Client: What is the target, and where is its site?

Consultant: It is diacetyl reductase, the (S)-acetoin-forming enzyme. The site spans a strand and its flanking helices.

Client: The target sequence is: MSSHTQRKPVALAIGAGDGIGAAFARRFARSGYSVVVARRDAGKSEDLINTLAAEGHSLQAVSLDARDPEQISSLFDKVEQEVGKIEVVLFNAGSNSPFPFIETDPVIFRKIWELACFGGFLTMREAAARMVPRGKGTILVTGASASLRGKAGFGAFASAKHGLRALAQSLAREIGPKGVHVVHLVIDAGVDMPAIHERRRKKFGDDHVDEENILVKPDSVAEAFHTLVKQPKDAWTHELDLRPYGEDW

My starting nanobody is: QVQLVESGGGLVQAGDSLRLSCAASGRTGSLSNTGWFRQALGKEREFVAVIDWGFGNTYYTDSVKGRFTISRDNAKNTVYLQMNSLKPEDTAVYYCARTLYFSFDPPTSEKDYHYWGQGTQVTVSS

The two are predicted to dock like this:
Amino acid sequence: MSSHTQRKPVALAIGAGDGIGAAFARRFARSGYSVVVARRDAGKSEDLINTLAAEGHSLQAVSLDARDPEQISSLFDKVEQEVGKIEVVLFNAGSNSPFPFIETDPVIFRKIWELACFGGFLTMREAAARMVPRGKGTILVTGASASLRGKAGFGAFASAKHGLRALAQSLAREIGPKGVHVVHLVIDAGVDMPAIHERRRKKFGDDHVDEENILVKPDSVAEAFHTLVKQPKDAWTHELDLRPYGEDW
Amino acid sequence: QVQLVESGGGLVQAGDSLRLSCAASGRTGSLSNTGWFRQALGKEREFVAVIDWGFGNTYYTDSVKGRFTISRDNAKNTVYLQMNSLKPEDTAVYYCARTLYFSFDPPTSEKDYHYWGQGTQVTVSS
Repeated sequence: MSSHTQRKPVALAIGAGDGIGAAFARRFARSGYSVVVARRDAGKSEDLINTLAAEGHSLQAVSLDARDPEQISSLFDKVEQEVGKIEVVLFNAGSNSPFPFIETDPVIFRKIWELACFGGFLTMREAAARMVPRGKGTILVTGASASLRGKAGFGAFASAKHGLRALAQSLAREIGPKGVHVVHLVIDAGVDMPAIHERRRKKFGDDHVDEENILVKPDSVAEAFHTLVKQPKDAWTHELDLRPYGEDW
Repeated sequence: QVQLVESGGGLVQAGDSLRLSCAASGRTGSLSNTGWFRQALGKEREFVAVIDWGFGNTYYTDSVKGRFTISRDNAKNTVYLQMNSLKPEDTAVYYCARTLYFSFDPPTSEKDYHYWGQGTQVTVSS
């Protein structure tokens, strides 16, 4: 076996959609990683796979239910066996749809928690199990303003995101000394995606145009993730609050 | 791009066995599902079997369970369909197919598959 057959390190994203997940995939694929993205419908990643392949970069996609312990465990095993050693994991799952508190169906509440919190636990547990014996790796966990504040209408989502934040803190304390970097990155703003423009038009009128300086671009978030992975051990960031420069506090 | 080439079809008697091969070439990702479909004259193409890449999990349509076995040889980048106890009803063109992405739920719809072979004829006489 020659050196050109050595597998690239893997960057794995769970809950990878068309915004943050796709930007993560582009940034890491172009930085010497084999990238695997997992989402409910991997078919939606087809154009991105083909674009990156045309550039000579590796992106593979997996359809899975991030709430399923067996699927998450099997995904980590299969990626390690078939693709390469997982060195970076991003957990980026959850829905921020509003539900008035007293009208929130308990089944919906449980599903929100299962996706945004329990899925994060499953992902972090499997990543840690493989990174700790190696003494290296980075676990990136996507937070939101709901990780820090319980805004009216977001009780279910905020409870899940606060729980996810606590899990990241607990894991960082256990495995940081063992050489594994756990980061909670708070995207404390709207992300520049078609969906947010549509919501703001509904709120402020059909003629509303958002100023560019109040939204975070997905590629900027991906750049922050890549910077965090490259941090020296003596100056690891655990929690980062990412905000666009023009938005009022 | 991935090219898929089937081989091993032919004319056999009921009760006989055949082994179909599907050789893949080109740039192939390791996280995928590979399956077999078949199309009898005048009928729609139907799912037969699928194997995942890696752990070797398999899934079969009910009419072939116990008679057909899908397997793979990773070193040769080849997937096989061993067809035992063949019946006239198994007469069809058999197509190898491969997904662009992997799914834990077995992909049984032809819409799930992105790469297709040209097909190989299997004819089972009574």

Consultant: Numbering runs sequentially along each chain, not by an antibody scheme. All structures and binding effects here are predicted, not measured.

Client: The first trial combines L31W and H114R. In CDR1, L31 touches target V36, Q60, K78 and V83; in CDR3, H114 grazes target E46. Are these tolerated without loss of affinity?

Consultant: Yes, and predicted affinity even improves, so both stay. W31 reaches target V62, L75 and V79, probably filling that hydrophobic patch better, while R114 forms a salt bridge with E46. Either could be responsible.

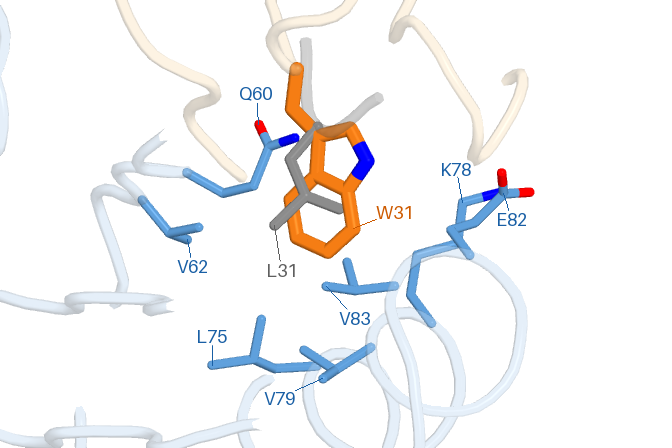
L31W beside target V62, L75, V79 and V83, with the old side chain gray, the new one orange and target residues blue. These views use one predicted model apiece and draw its polar contacts as dashes; a bond that most other predictions lack is treated as absent in the text.

Client: In CDR2, the G54 backbone hydrogen-bonds to target K78. Can G54A out-bind the best design so far?

Consultant: No, it ties in the prediction, so glycine stays. The bond persists, and the methyl adds no contact.

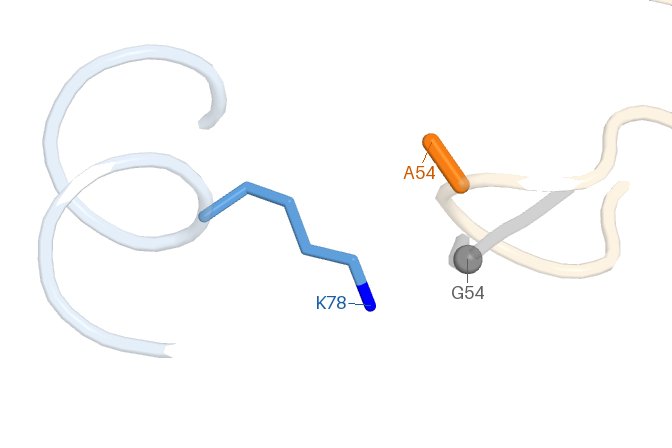
G54A beside target K78.

Client: W31 lies on that hydrophobic patch and bonds to target Q60 through its backbone. What is your estimate for W31D?

Consultant: It greatly weakens binding, by this estimate, and no reliable pose emerges. A small, charged side chain probably cannot cover a surface that suits leucine and tryptophan.

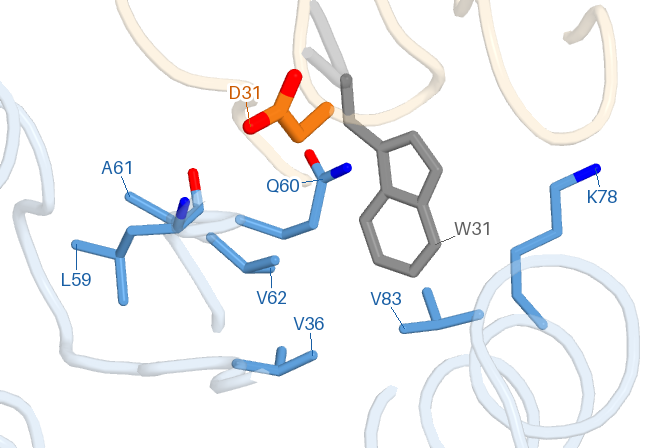
W31D laid onto the earlier pose, near target Q60, V62 and V83.

Client: S30 brushes target Q60, and D105 forms a salt bridge with target R40. Would S30V with D105R compromise the hold?

Consultant: Unlikely; the predicted hold tightens, and both carry forward. V30 still only brushes Q60, and R105 has no lasting partner. The contacts don't explain the gain.

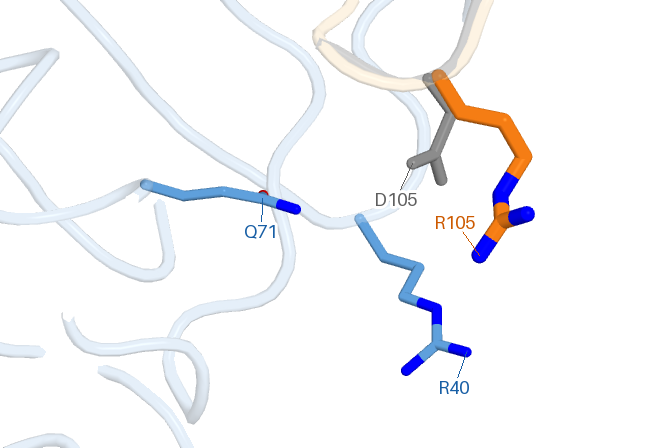
D105R near target R40 and Q71.

Client: In CDR3, L100 touches target E46 and I49, while F104 nestles among target V62, L64, Q71, S74 and L75. Is L100Y with F104Y tolerated?

Consultant: No, much of the predicted affinity is lost, and the pose is uncertain. Extra bulk at 100 or a hydroxyl in the largely nonpolar pocket at 104 could be responsible.

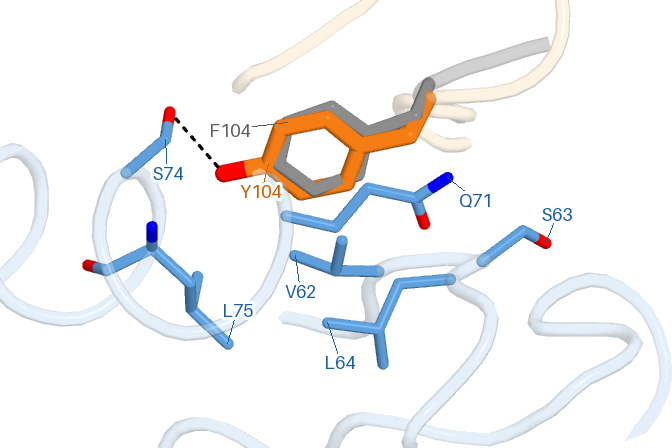
F104Y among target V62, L64, Q71 and L75.

Client: At those same contacts, can L100I with F104Q out-bind the best design so far?

Consultant: No, it is predicted to fall far short, without a dependable pose. Glutamine gives up the aromatic ring and isoleucine branches closer to the backbone; either might spoil the fit.

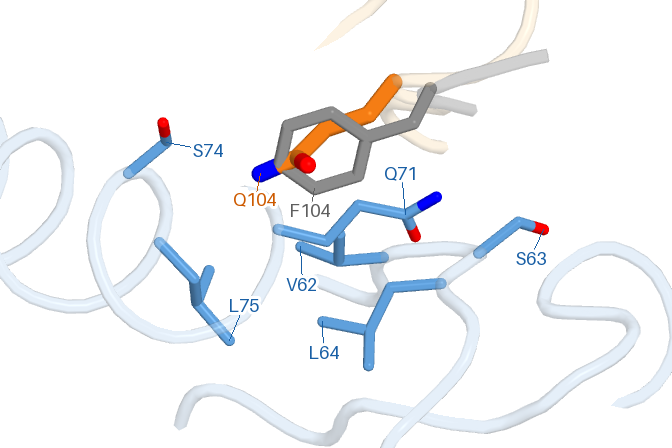
F104Q among target V62, L64, Q71 and L75.

Client: G54 still bonds to target K78. With V30 and R105 now present, does G54A strengthen, weaken or preserve binding?

Consultant: It strengthens it, by this estimate, and is kept. A54 retains the bond and now rests against K78, while binder W31 touches target L75. The earlier tie suggests the benefit depends on the surrounding sequence.

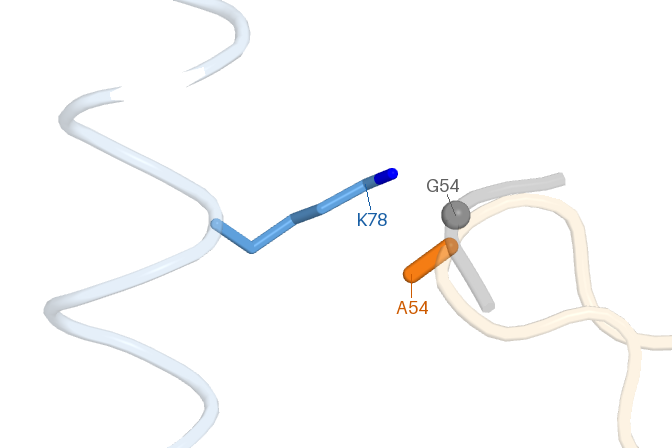
G54A next to target K78.

Client: S32 in CDR1 has no stable contact with the target. Would S32G compromise the hold?

Consultant: Unlikely; the modelled hold tightens, so it stays. G32 has no partner either, but binder V30 reaches target I49, and binder L100 and Y101 gain contacts with E46, while W31 leaves L75. Glycine may let the loops settle differently.

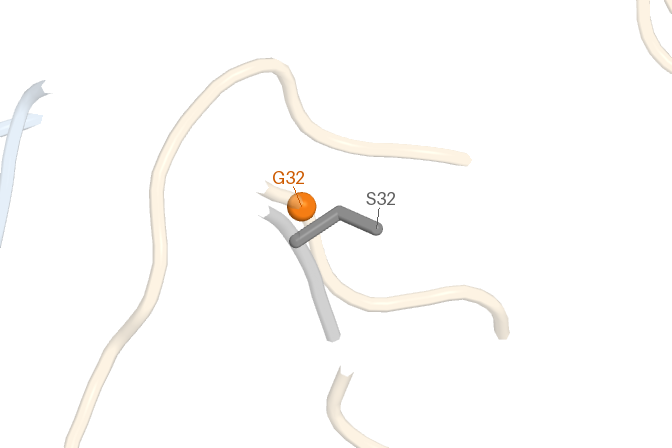
S32G, with no target residue close enough to be drawn.

Client: F104 fills its pocket, and R114 now forms salt bridges with target E46 and D47. Is F104Q with R114H tolerated?

Consultant: No, predicted affinity drops sharply, and no convincing pose remains. Both the ring and the dependable positive charge are gone, so the blame cannot be divided.

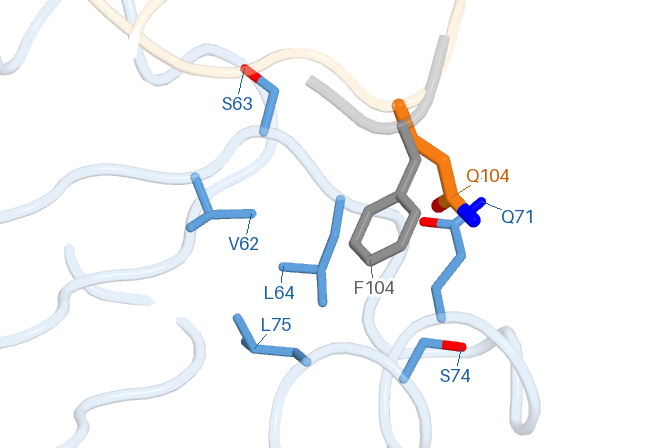
F104Q laid onto the earlier pose, near target V62, L64 and L75.

Client: V30 touches target I49, and R114 pairs with those acidic residues. Can V30H with R114V out-bind the best design so far?

Consultant: No, it falls far short in the prediction, with no trustworthy pose. Valine cannot form the salt bridges, and histidine may suit I49 poorly.

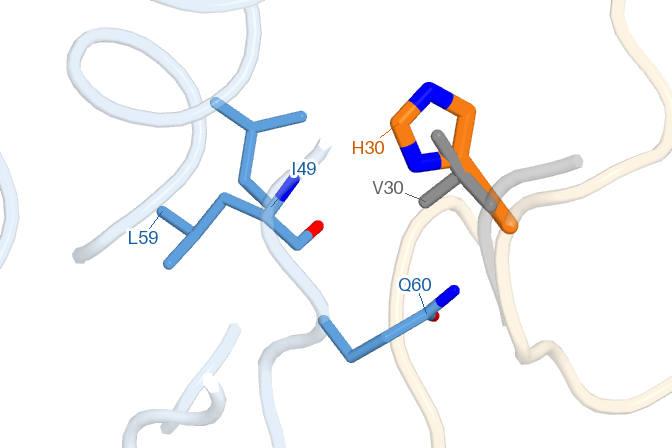
V30H near target I49, L59 and Q60.

Client: F55 in CDR2 rests against target S74 and K78. What is your estimate for F55E?

Consultant: It preserves binding, by this estimate, and is not adopted. E55 forms a salt bridge with K78, but binder A54 and F104 lose backbone bonds amid other shifts. Gains and losses seem to cancel.

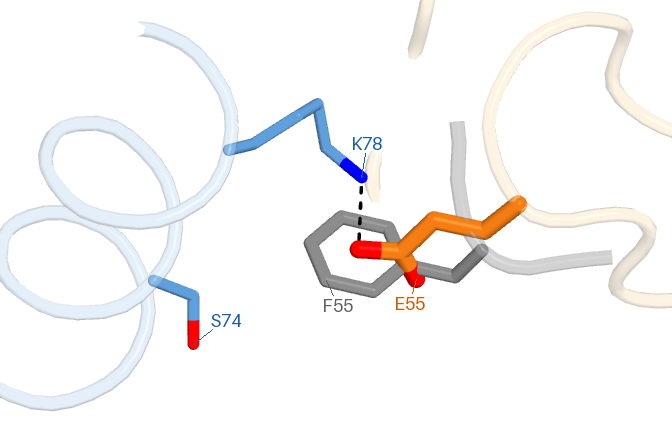
F55E beside target S74 and K78.

Client: L100 touches target E46 and I49, with a backbone bond to E46. Would L100Y alone compromise the hold?

Consultant: Yes, severely, in the prediction. Y100 touches both residues but loses the bond, and binder R27, V30 and Y101 each lose a contact on that helix. The ring probably crowds it, which could also account for the earlier result with two tyrosines.

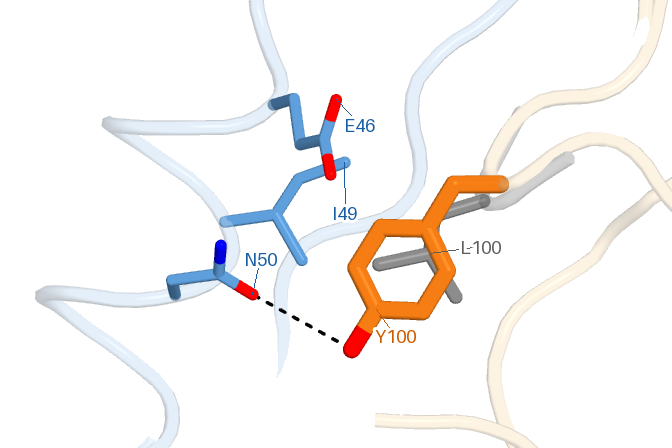
L100Y beside target E46, I49 and N50.

Client: Next to the salt bridges of R114, Y115 hydrogen-bonds to target N50. Is R114P with Y115F tolerated?

Consultant: No, the predicted loss is large. P114 only grazes E46, and F115, lacking the hydroxyl, has no steady partner. Losing these polar links probably loosens the grip, though proline may also distort the loop.

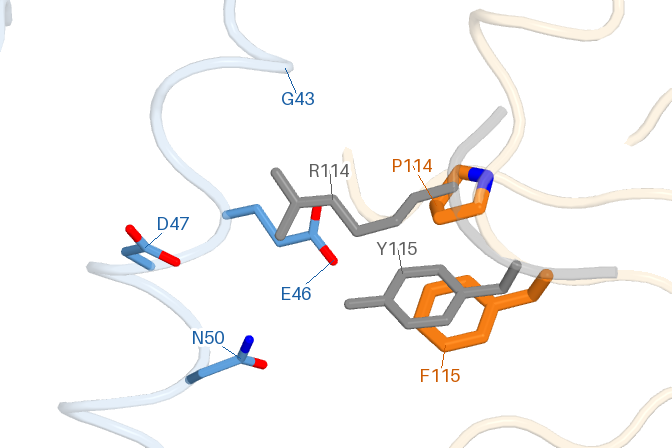
R114P and Y115F near target E46, D47 and N50.

Client: R27 contacts target N50 and A53, V30 touches I49, W31 covers its patch, and Y101 lies over target A42, G43, E46 and A61. Can R27T, V30D, W31M and Y101H together out-bind the best design so far?

Consultant: No, they are predicted to fall far short, leaving the pose unresolved. Smaller side chains and a charge beside I49 could all contribute.

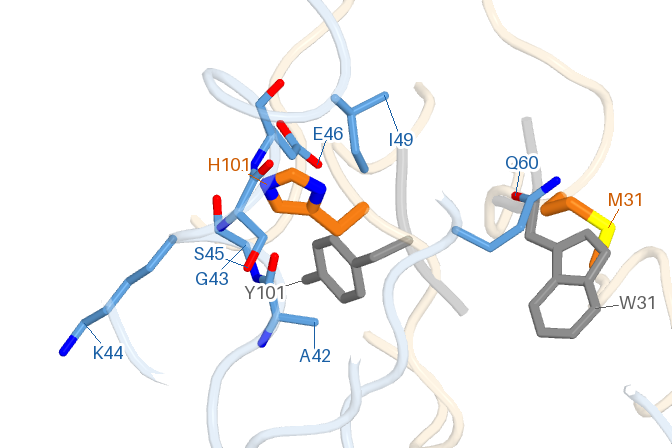
W31M and Y101H laid onto the earlier pose, near target A42, G43, E46 and Q60.

Client: The G29 backbone bonds to target Q60, N33 has no steady partner, and V30 and Y101 sit as before. What is your estimate for G29L, V30I, N33E and Y101V?

Consultant: They greatly weaken binding, by this estimate, with no credible pose. Losing the flexible glycine or the broad tyrosine ring might matter, but neither is isolated.

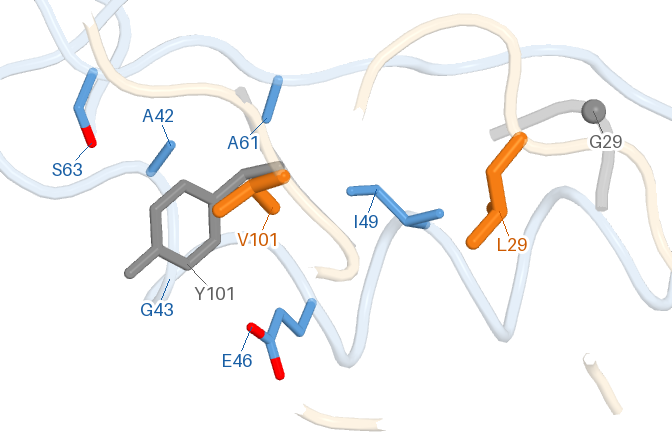
Y101V and G29L with target A42, G43, E46, I49 and A61.

Client: W53 touches target E82, while N33, G56 and P107 have no lasting target contacts. Would N33L, W53R, G56S and P107N compromise the hold?

Consultant: Unlikely; the predicted hold tightens, and all are kept. None of the new residues touches the target consistently, so the contacts leave this unexplained.

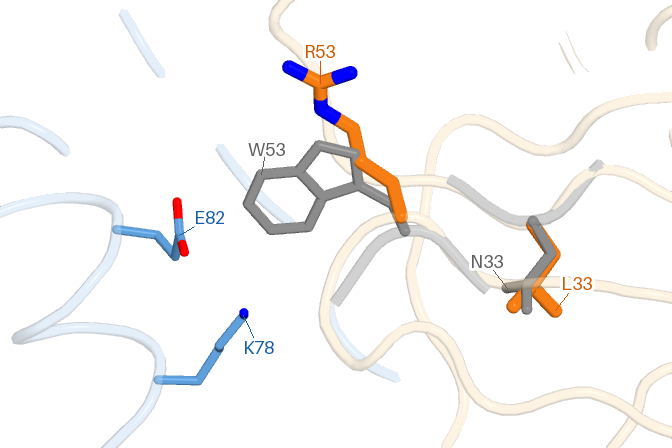
W53R and N33L near target K78 and E82.

Client: Which design is best overall?

Consultant: That last one, predicted to bind far better than the start, with a confidently modelled interface. It carries S30V, L31W, S32G, N33L, W53R, G54A, G56S, D105R, P107N and H114R.

Its sequence is: QVQLVESGGGLVQAGDSLRLSCAASGRTGVWGLTGWFRQALGKEREFVAVIDRAFSNTYYTDSVKGRFTISRDNAKNTVYLQMNSLKPEDTAVYYCARTLYFSFRPNTSEKDYRYWGQGTQVTVSS

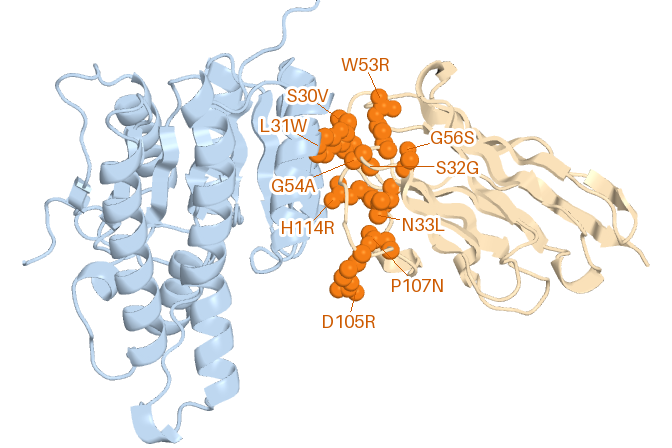
The final complex, with the target pale blue, the binder pale orange and side chains that differ from the start as orange spheres.

Client: What does this target want from a binder?

Consultant: The predictions favor a large hydrophobic residue at binder position 31, covering target V62, V79 and V83, and CDR3 backbone bonds from F102 and F104 to the target strand at A61 and S63. They favor leucine at 100 against target E46 and I49, and small residues at 32 and 54, here glycine and alanine.

They also favor keeping the rings of Y101 and F104, the positive charge of R114 facing target E46 and D47, and the hydrogen bonds from R27 and Y115 to target N50, though these positions change only alongside others. Position 55 accepts either phenylalanine or glutamate beside target K78, and a salt bridge to target R40 appears dispensable.

The clearest things to avoid, by these predictions, are aspartate at 31 and tyrosine at 100. Every variant that replaces Y101, F104 or R114 also fares much worse.